Designing a nanobody against a cupin barrel

This site posed a problem of mixed chemistry. Its strands displayed greasy side chains, which favor being covered, close to acidic ones, which are costly to bury without a polar partner. The target was a cupin 2 conserved barrel domain-containing protein from a Candidatus Magasanikbacteria bacterium, possibly one domain of it, and the binder was a nanobody. All structures were computed, and every binding outcome is a prediction drawn from them, not a measurement.

Target sequence: MAKREKNLERFIEIFAFTEDTSKQGRVLESVKVGDVYMSRLRIAPGVTTGNYYYSDTNVLMSVECGAVMMYCENVETKERIEMKVKPGEKLIEIGPKVARATKNIGKKDAILIFFSDKPLRSSTSFSYVVI

Starting nanobody: QVQLQESGGGLVQAGGSLRLSCVASGRLSSITIMVWFRQAPGKERKFVAAILAGVALYAESVKGRFTISRDNAKNTVHLQMNSLKPEDTAVYYCHSRDLKTRERYWGKGTQVTVSS

Modelled complex:
């Protein structure tokens, strides 16, 4: 494991994103900054991604580029919400036990930013077909 | 308990600038996101800007004109509003949300009025 130079770490802090390209049509990049996980999701045009929920993770999300359709279902109550989200329109909080899927309905890559108290790809995530 | 108090609103001509401040009384965790919302008369409350862990997010309508910043030592969040337009007229609300506990607080709002 290579260590960063000590002098650089004394007066600036550099956080490297970890990239997840395991699913076609999207790239998820994540980094921990203090107690917060920041994630960036890039979704190719026409692609639907997600279809999972967390047992214990709180997530805030914002659409920064493109346009998406969000599909959410509370896995316990079965209540559903479907909504179109434009860049900078909404700050959306998604709690535990709410499954989500996101479809890029635009012609360019969509970019979403997430903040969470735990990693988005973790052992507490569960597959759940919303769409 | 946390109380949020906004200040810095007022009347300004189009093209002008204002700086809003929001002071938190009480303890905010390091995982608390600070958010500005605004509400024009007869309209729903809309997201303006947020900051968490040094990362700022903006509504598309304010990008390049507004800057959110946070002073953790003073427990204060600022919104620098430049190149103001009449459509920026609204009550601006400071909001905090602890990402882990989901505790949330709202300020009482400060009026911003941008004249033509």
């Amino acid at each position: 494991m290579a260590k960063r130079e000590k002098n650089l770490e004394r007066f600036i802090e550099i956080f490297a994103f970890t990239e997840d390209t395991s699913k076609q049509g999207r790239v998820l990049e994540s980094v921990k900054v203090g107690d917060v996980y920041m994630s960036r999701l890039r979704i190719a045009p026409g692609v639907t991604t997600g279809n999972y929920y967390y047992s214990d993770t709180n997530v805030l999300m914002s659409v920064e580029c493109g346009a998406v359709m969000m599909y959410c279902e509370n896995v316990e109550t079965k209540e559903r919400i479907e909504m179109k989200v434009k860049p900078g329109e909404k700050l959306i909080e998604i709690g535990p036990k709410v499954a989500r899927a996101t479809k890029n309905i635009g012609k360019k890559d969509a970019i979403l930013i997430f903040f969470s108290d735990k990693p988005l790809r973790s052992s507490t995530s569960f597959s759940y077909v919303v769409i | 308990q946390v109380q949020l108090q906004e200040s810095g609103g007022g009347l300004v001509q189009a093209g002008g600038s204002l700086r809003l401040s929001c002071v938190a009384s009480g303890r905010l965790s390091s995982i608390t996101i600070m958010v500005w919302f605004r509400q024009a008369p007869g309209k729903e409350r809309k997201f303006v800007a947020a900051i968490l862990a040094g990362v700022a997010l903006y509504a598309e309508s304010v990008k390049g004109r507004f800057t959110i910043s946070r002073d953790n030592a003073k427990n204060t969040v600022h919104l620098q509003m430049n190149s103001l337009k009449p459509e920026d007229t609204a009550v601006y609300y400071c909001h905090s949300r602890d990402l882990k506990t989901r505790e949330r607080y709202w300020g009482k709002g400060t009026q911003v009025t941008v004249s033509s």

Numbering runs sequentially along each chain, not by an antibody scheme. The nanobody began with CDR1 near the target's Asp35 and Val36, CDR2 over Phe115, and CDR3 beside Asn58 and Glu93. Each variant was built on the best design so far, the incumbent, and compared with it.

1. R102H seemed to diminish predicted affinity sharply. In CDR3, Arg102 had rested against the target's Asn58 and formed a salt bridge with Glu93. Histidine is shorter and mostly neutral, so it plausibly could not replace that pairing, though the variant gave no reliable structure to inspect.

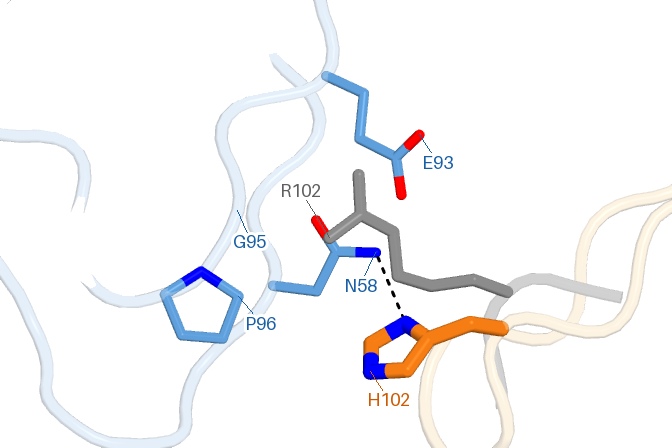
R102H near target Asn58 and Glu93, with the old side chain in gray, the new one in orange and target residues in blue. Only one of the repeated predictions is pictured each time, with dashes for its possible hydrogen bonds; some don't hold up in repeat predictions, and the text doesn't count them.

2. The R102Q variant probably bound much worse, according to the model, which could not place it with confidence. Glutamine can donate hydrogen bonds but has no charge to offer the target's Glu93, suggesting that polarity alone was insufficient.

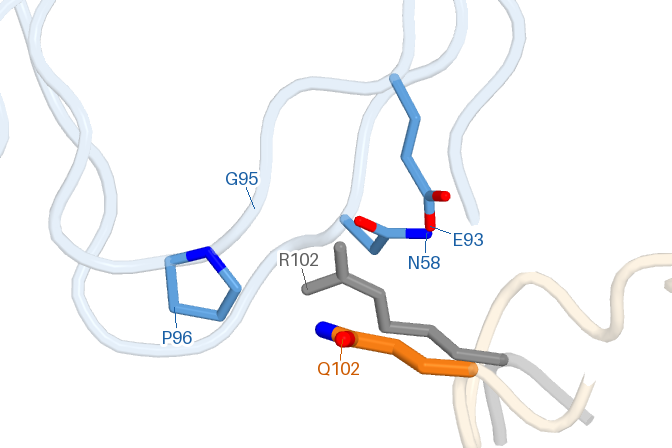
R102Q beside target Asn58 and Glu93.

3. In silico, L57K lowered affinity greatly. Leu57 of CDR2 had lain against the target's Ile113 and Phe115. No dependable complex emerged, but putting a charged amine on that nonpolar surface would likely cost hydration with little in return.

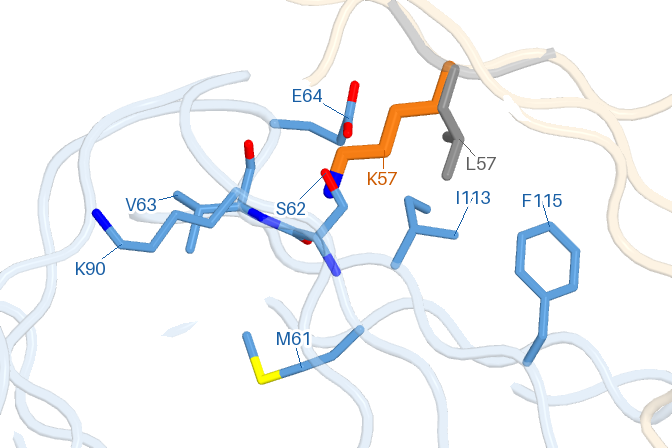
L57K laid onto the earlier design's pose, near target Glu64, Ile113 and Phe115.

4. The R102I variant was predicted to bind far less strongly than the incumbent, and its position on the target was uncertain. Isoleucine offered hydrocarbon for packing against the target's Asn58, but neither arginine's reach nor its charge for Glu93.

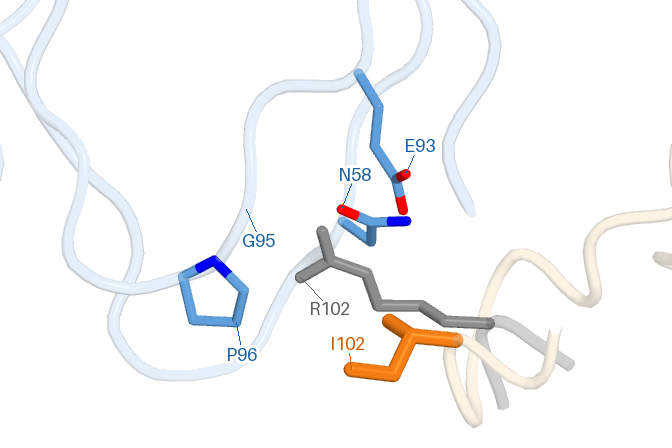
R102I with target Asn58 and Glu93.

5. S30V+I31Y+A59G might well have bound less tightly, going by the prediction. In CDR1, Val30 traded serine's hydrogen bond to the target's Asp35 for simple packing, while Tyr31 kept isoleucine's contacts with Asp35, Val36 and Asp117. Position 59 in CDR2 only grazed target Gly88, before and after. The binder's Leu99 also lost touch with target Leu60. Either loss could have mattered, and no substitution was isolated.

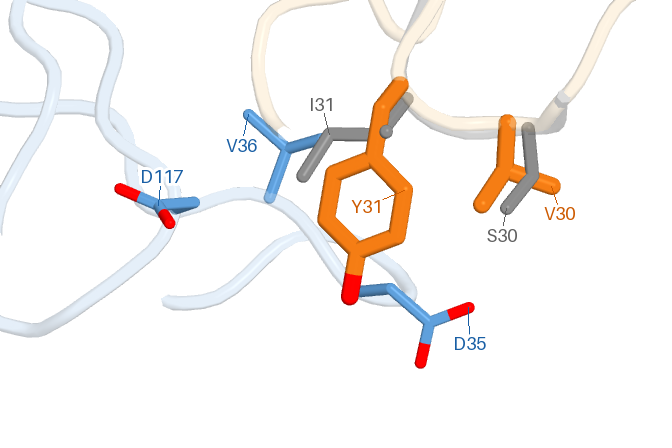
I31Y and S30V against target Asp35, Val36 and Asp117.

6. K100E appeared to cut predicted affinity steeply, leaving no trustworthy pose. Lys100 of CDR3 had hydrogen-bonded to the target's Asn58 through its backbone, which glutamate could also do. The likelier trouble was a new negative charge near target Asp117.

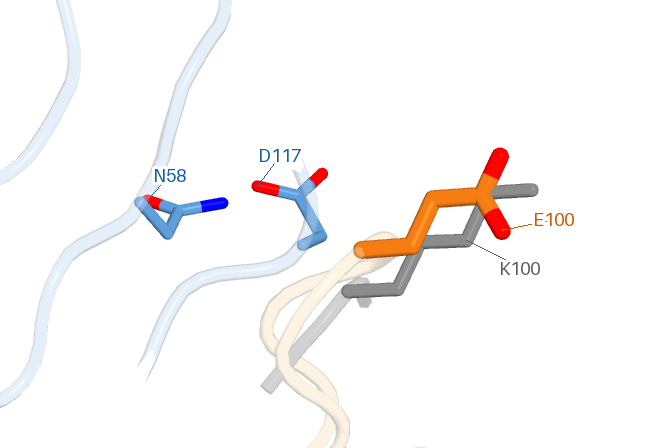
K100E near target Asn58 and Asp117.

7. The L99Y variant bound far worse in the prediction. Leu99 of CDR3 had nestled against the target's Leu60, Phe115 and Ser116, with a backbone hydrogen bond to Asn58. Tyrosine's long, rigid ring may not have fitted there, although no convincing complex was available to confirm a clash.

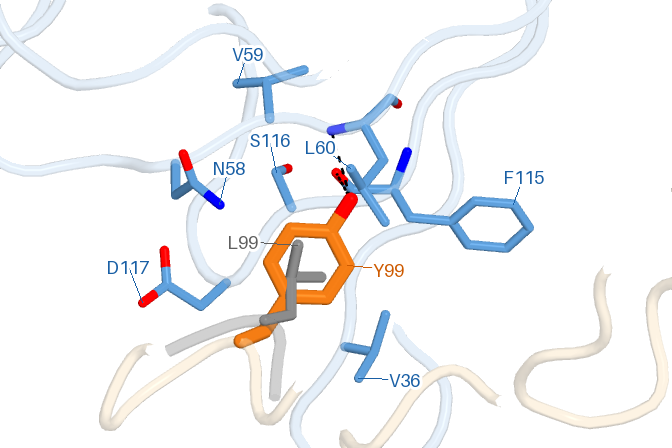
L99Y among target Asn58, Leu60, Phe115 and Ser116.

8. In silico, V35M+K100E+R102H weakened affinity severely, and the binder found no clear placement. Val35 of CDR1 had touched the target's Leu91. Both CDR3 substitutions had already been damaging alone, so this said little about the longer methionine, except that it did not rescue them.

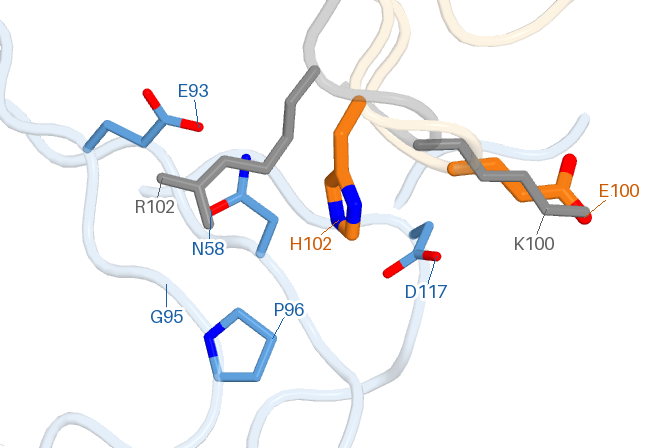
R102H and K100E near target Asn58, Glu93 and Asp117.

9. For L57N, modeled binding was much weaker than the incumbent's, again without a settled pose. Asparagine is near leucine in size but polar. Together with the lysine result, this suggested that the target's Ile113 and Phe115 favored a nonpolar neighbor.

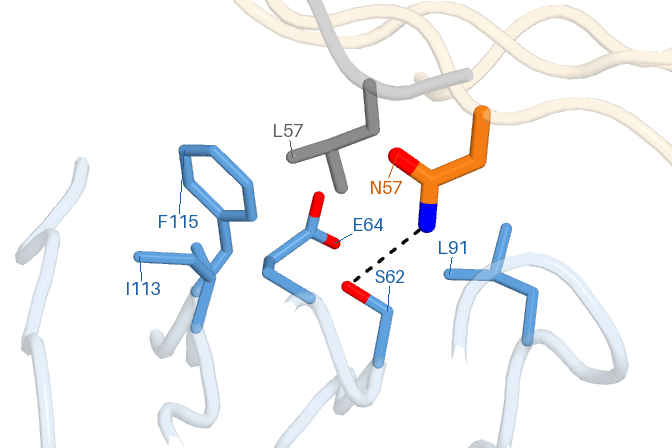
L57N beside target Ile113 and Phe115.

10. Taken alone, L99I was predicted to bind more tightly. Ile99 kept the backbone hydrogen bond to the target's Asn58 and the packing on Leu60, Phe115 and Ser116, and added packing against Asn58 and Asp117. The binder's Lys100 also came to rest on Asp117. Branching nearer the backbone apparently improved the fit without tyrosine's bulk. This variant became the incumbent.

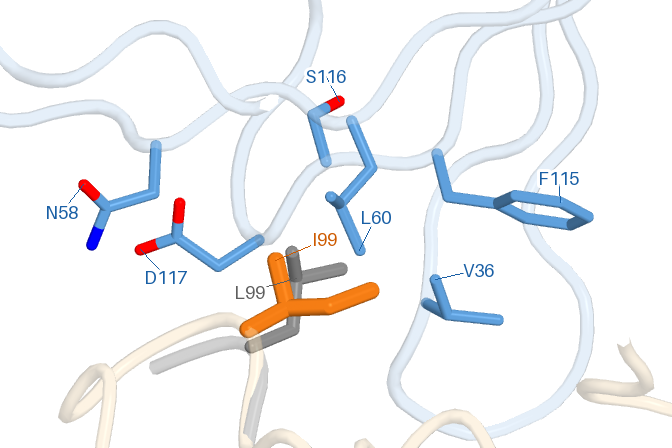
L99I among target Asn58, Leu60, Phe115, Ser116 and Asp117.

11. S30Y seemed to reduce computed affinity drastically, and no credible complex formed. Ser30 had hydrogen-bonded to the target's Asp35. Tyrosine also has a hydroxyl, but holds it much farther from the backbone, probably too far to make the same bond.

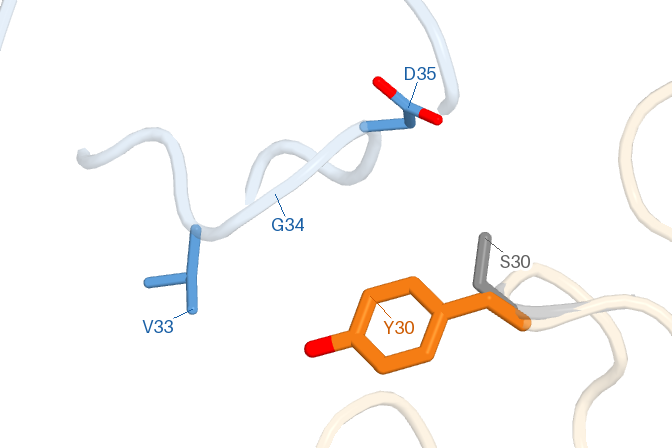
S30Y next to target Val33, Gly34 and Asp35.

12. The I31N+R97L+K100R variant probably bound about equally, by prediction. Asn31 only skimmed the target's Asp35 and Val36, whereas isoleucine had packed on Val36 and Asp117. In CDR3, Leu97 kept arginine's packing on target Leu60 and Glu93 but lost the salt bridge to the latter. Arg100 lacked lysine's backbone bond to Asn58 and merely brushed Asp117. New salt bridges, from binder Arg104 to Glu93 and framework Lys63 to target Glu64, may have compensated. The incumbent stayed.

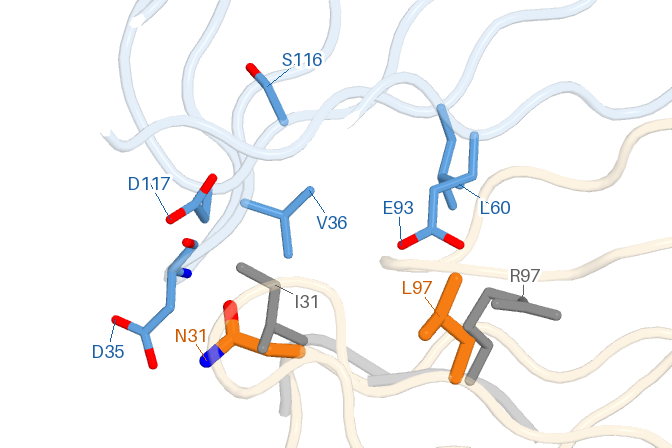
I31N and R97L with target Asp35, Val36, Leu60 and Glu93.

13. In silico, I31V+A50M+V55L lowered affinity by a wide margin. Ile31 had contacted the target's Val36 and Asp117, while in CDR2 Ala50 had grazed Leu91 and Val55 had lain on Met38 and Phe115. Enlarging both CDR2 residues might have crowded the interface, but without a reliable structure the cause remained open.

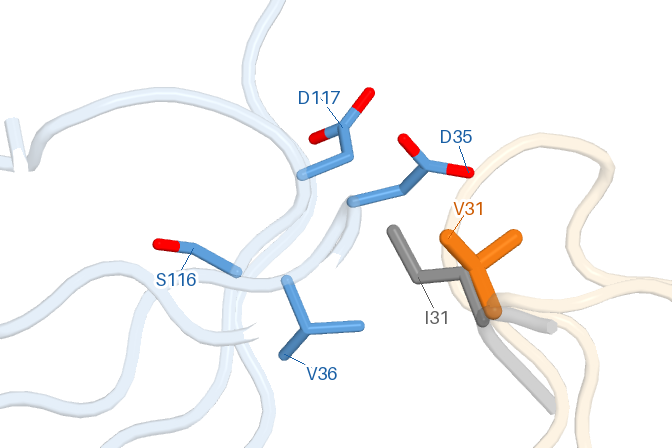
I31V near target Asp35, Val36 and Asp117.

14. The I31V+I33M+K100E variant was computed to bind far less strongly. Val31 touched the target's Asp35 and Val36 but no longer Asp117. Met33 in CDR1 added target Leu91 to isoleucine's contacts with Leu60 and Phe115. Glu100 kept the backbone bond to Asn58 but left Asp117, consistent with charge repulsion. Binder Ser30 gained packing on Asp35 and Arg104 a salt bridge to Glu93, evidently too little to compensate. K100E was the natural suspect, given its earlier showing alone.

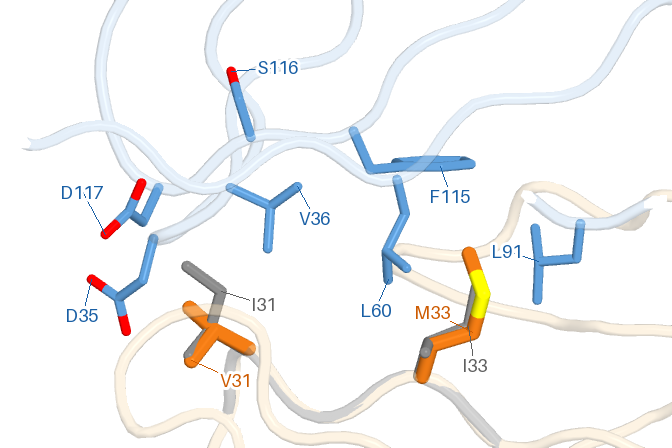
I33M and I31V with target Val36, Leu60, Leu91 and Phe115.

15. L52W+R97N+R102T might well have bound far less tightly in the model, which left its pose unresolved. Leu52 of CDR2 had packed on the target's Val36 and Phe115, where tryptophan would need more room. Both arginines that paired with target Glu93 were also removed, so bulk and lost charge could not be separated.

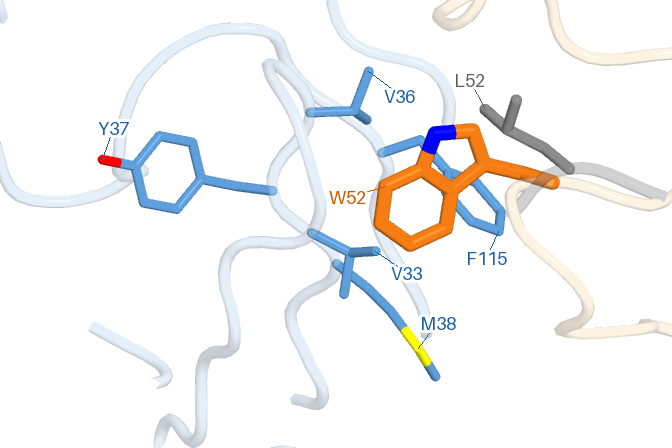
L52W near target Val33, Val36, Met38 and Phe115.

16. Y58D+R102L+R104M appeared to erode predicted affinity badly, with no well-defined complex. Tyr58 in CDR2 and Arg104 in CDR3 had made only glancing contact with the target's Gly88 and Glu93, respectively. Losing Arg102 could have been enough, judging from its single substitutions, and the other changes shifted the binder's charge further toward negative.

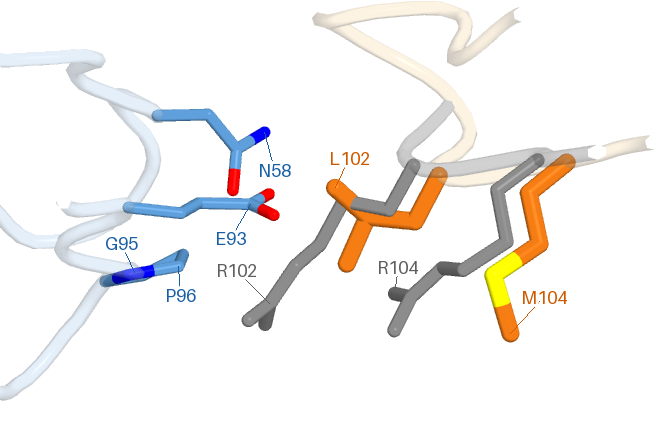
R102L and R104M near target Asn58 and Glu93.

17. The I31L+L52M+A56G variant bound better, according to the prediction. Leu31 kept the target's Val36 and Asp117 and also reached Asp35. Flexible Met52 covered Val36 and Phe115 as leucine had, and position 56 in CDR2 made no lasting contact as either alanine or glycine. A closer nonpolar fit was plausible, but no single substitution could be credited. All three were carried forward in the new incumbent.

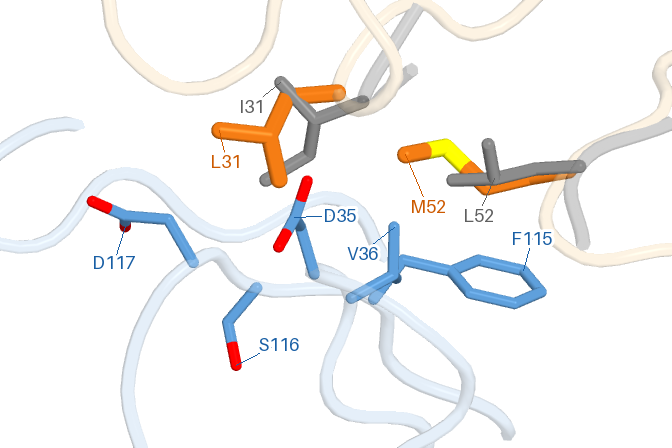
I31L and L52M against target Asp35, Val36, Phe115 and Asp117.

18. In silico, L31T lowered affinity. Threonine still touched the target's Asp35 and Val36 but lost leucine's contact with Asp117. Shorter reach may have contributed, though it was no complete rule for this position: tyrosine had kept that contact in a weaker variant, and asparagine had lost it in a neutral one, both alongside other substitutions.

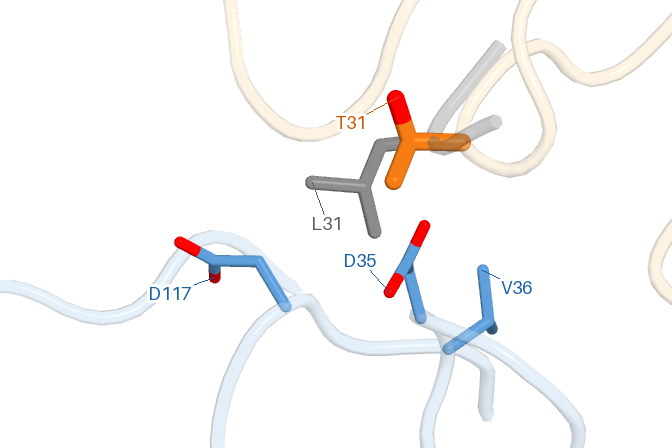
L31T beside target Asp35, Val36 and Asp117.

The best design overall was variant 17, carrying I31L+L52M+A56G+L99I. It was predicted to bind far better than the starting nanobody, with moderate confidence in its modeled interface.

Final nanobody: QVQLQESGGGLVQAGGSLRLSCVASGRLSSLTIMVWFRQAPGKERKFVAAIMAGVGLYAESVKGRFTISRDNAKNTVHLQMNSLKPEDTAVYYCHSRDIKTRERYWGKGTQVTVSS

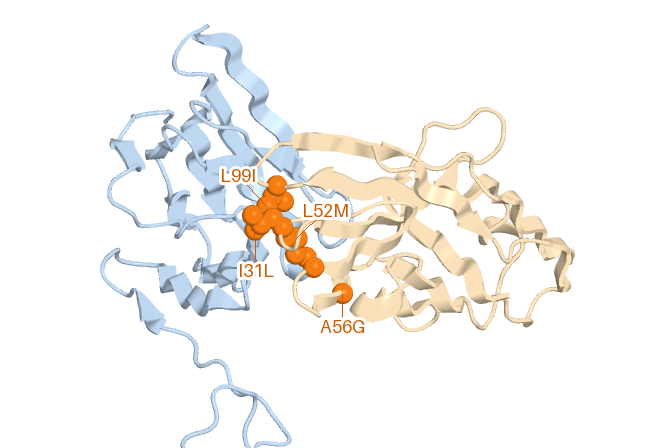
The final complex, with the target in pale blue, the binder in pale orange and side chains that differ from the start as orange spheres.

The predictions favored medium-sized nonpolar side chains over the target's strands. In the final model, the binder's Met52, Val55 and Leu57 converged on Phe115, while Leu31, Met52 and Ala53 covered Val36. Binder Ile33 and Ile99 lay on Leu60, and Val35 and framework Phe47 on Leu91. The clearest preferences were isoleucine at 99, the only substitution that helped alone, and leucine over threonine at 31.

Around the acidic rim, the predictions favored a small hydrogen-bond donor at binder position 30 for Asp35, lysine at 100 near Asp117, and a positive partner for Glu93. Arg97 was that partner in the final model, where Arg102 only packed on Asn58, so a salt bridge may not wholly explain why every replacement of Arg102 fared poorly. The models argued for keeping that arginine, and for avoiding polar or charged residues at 57, glutamate at 100, and bulky tyrosine at 30 or 99.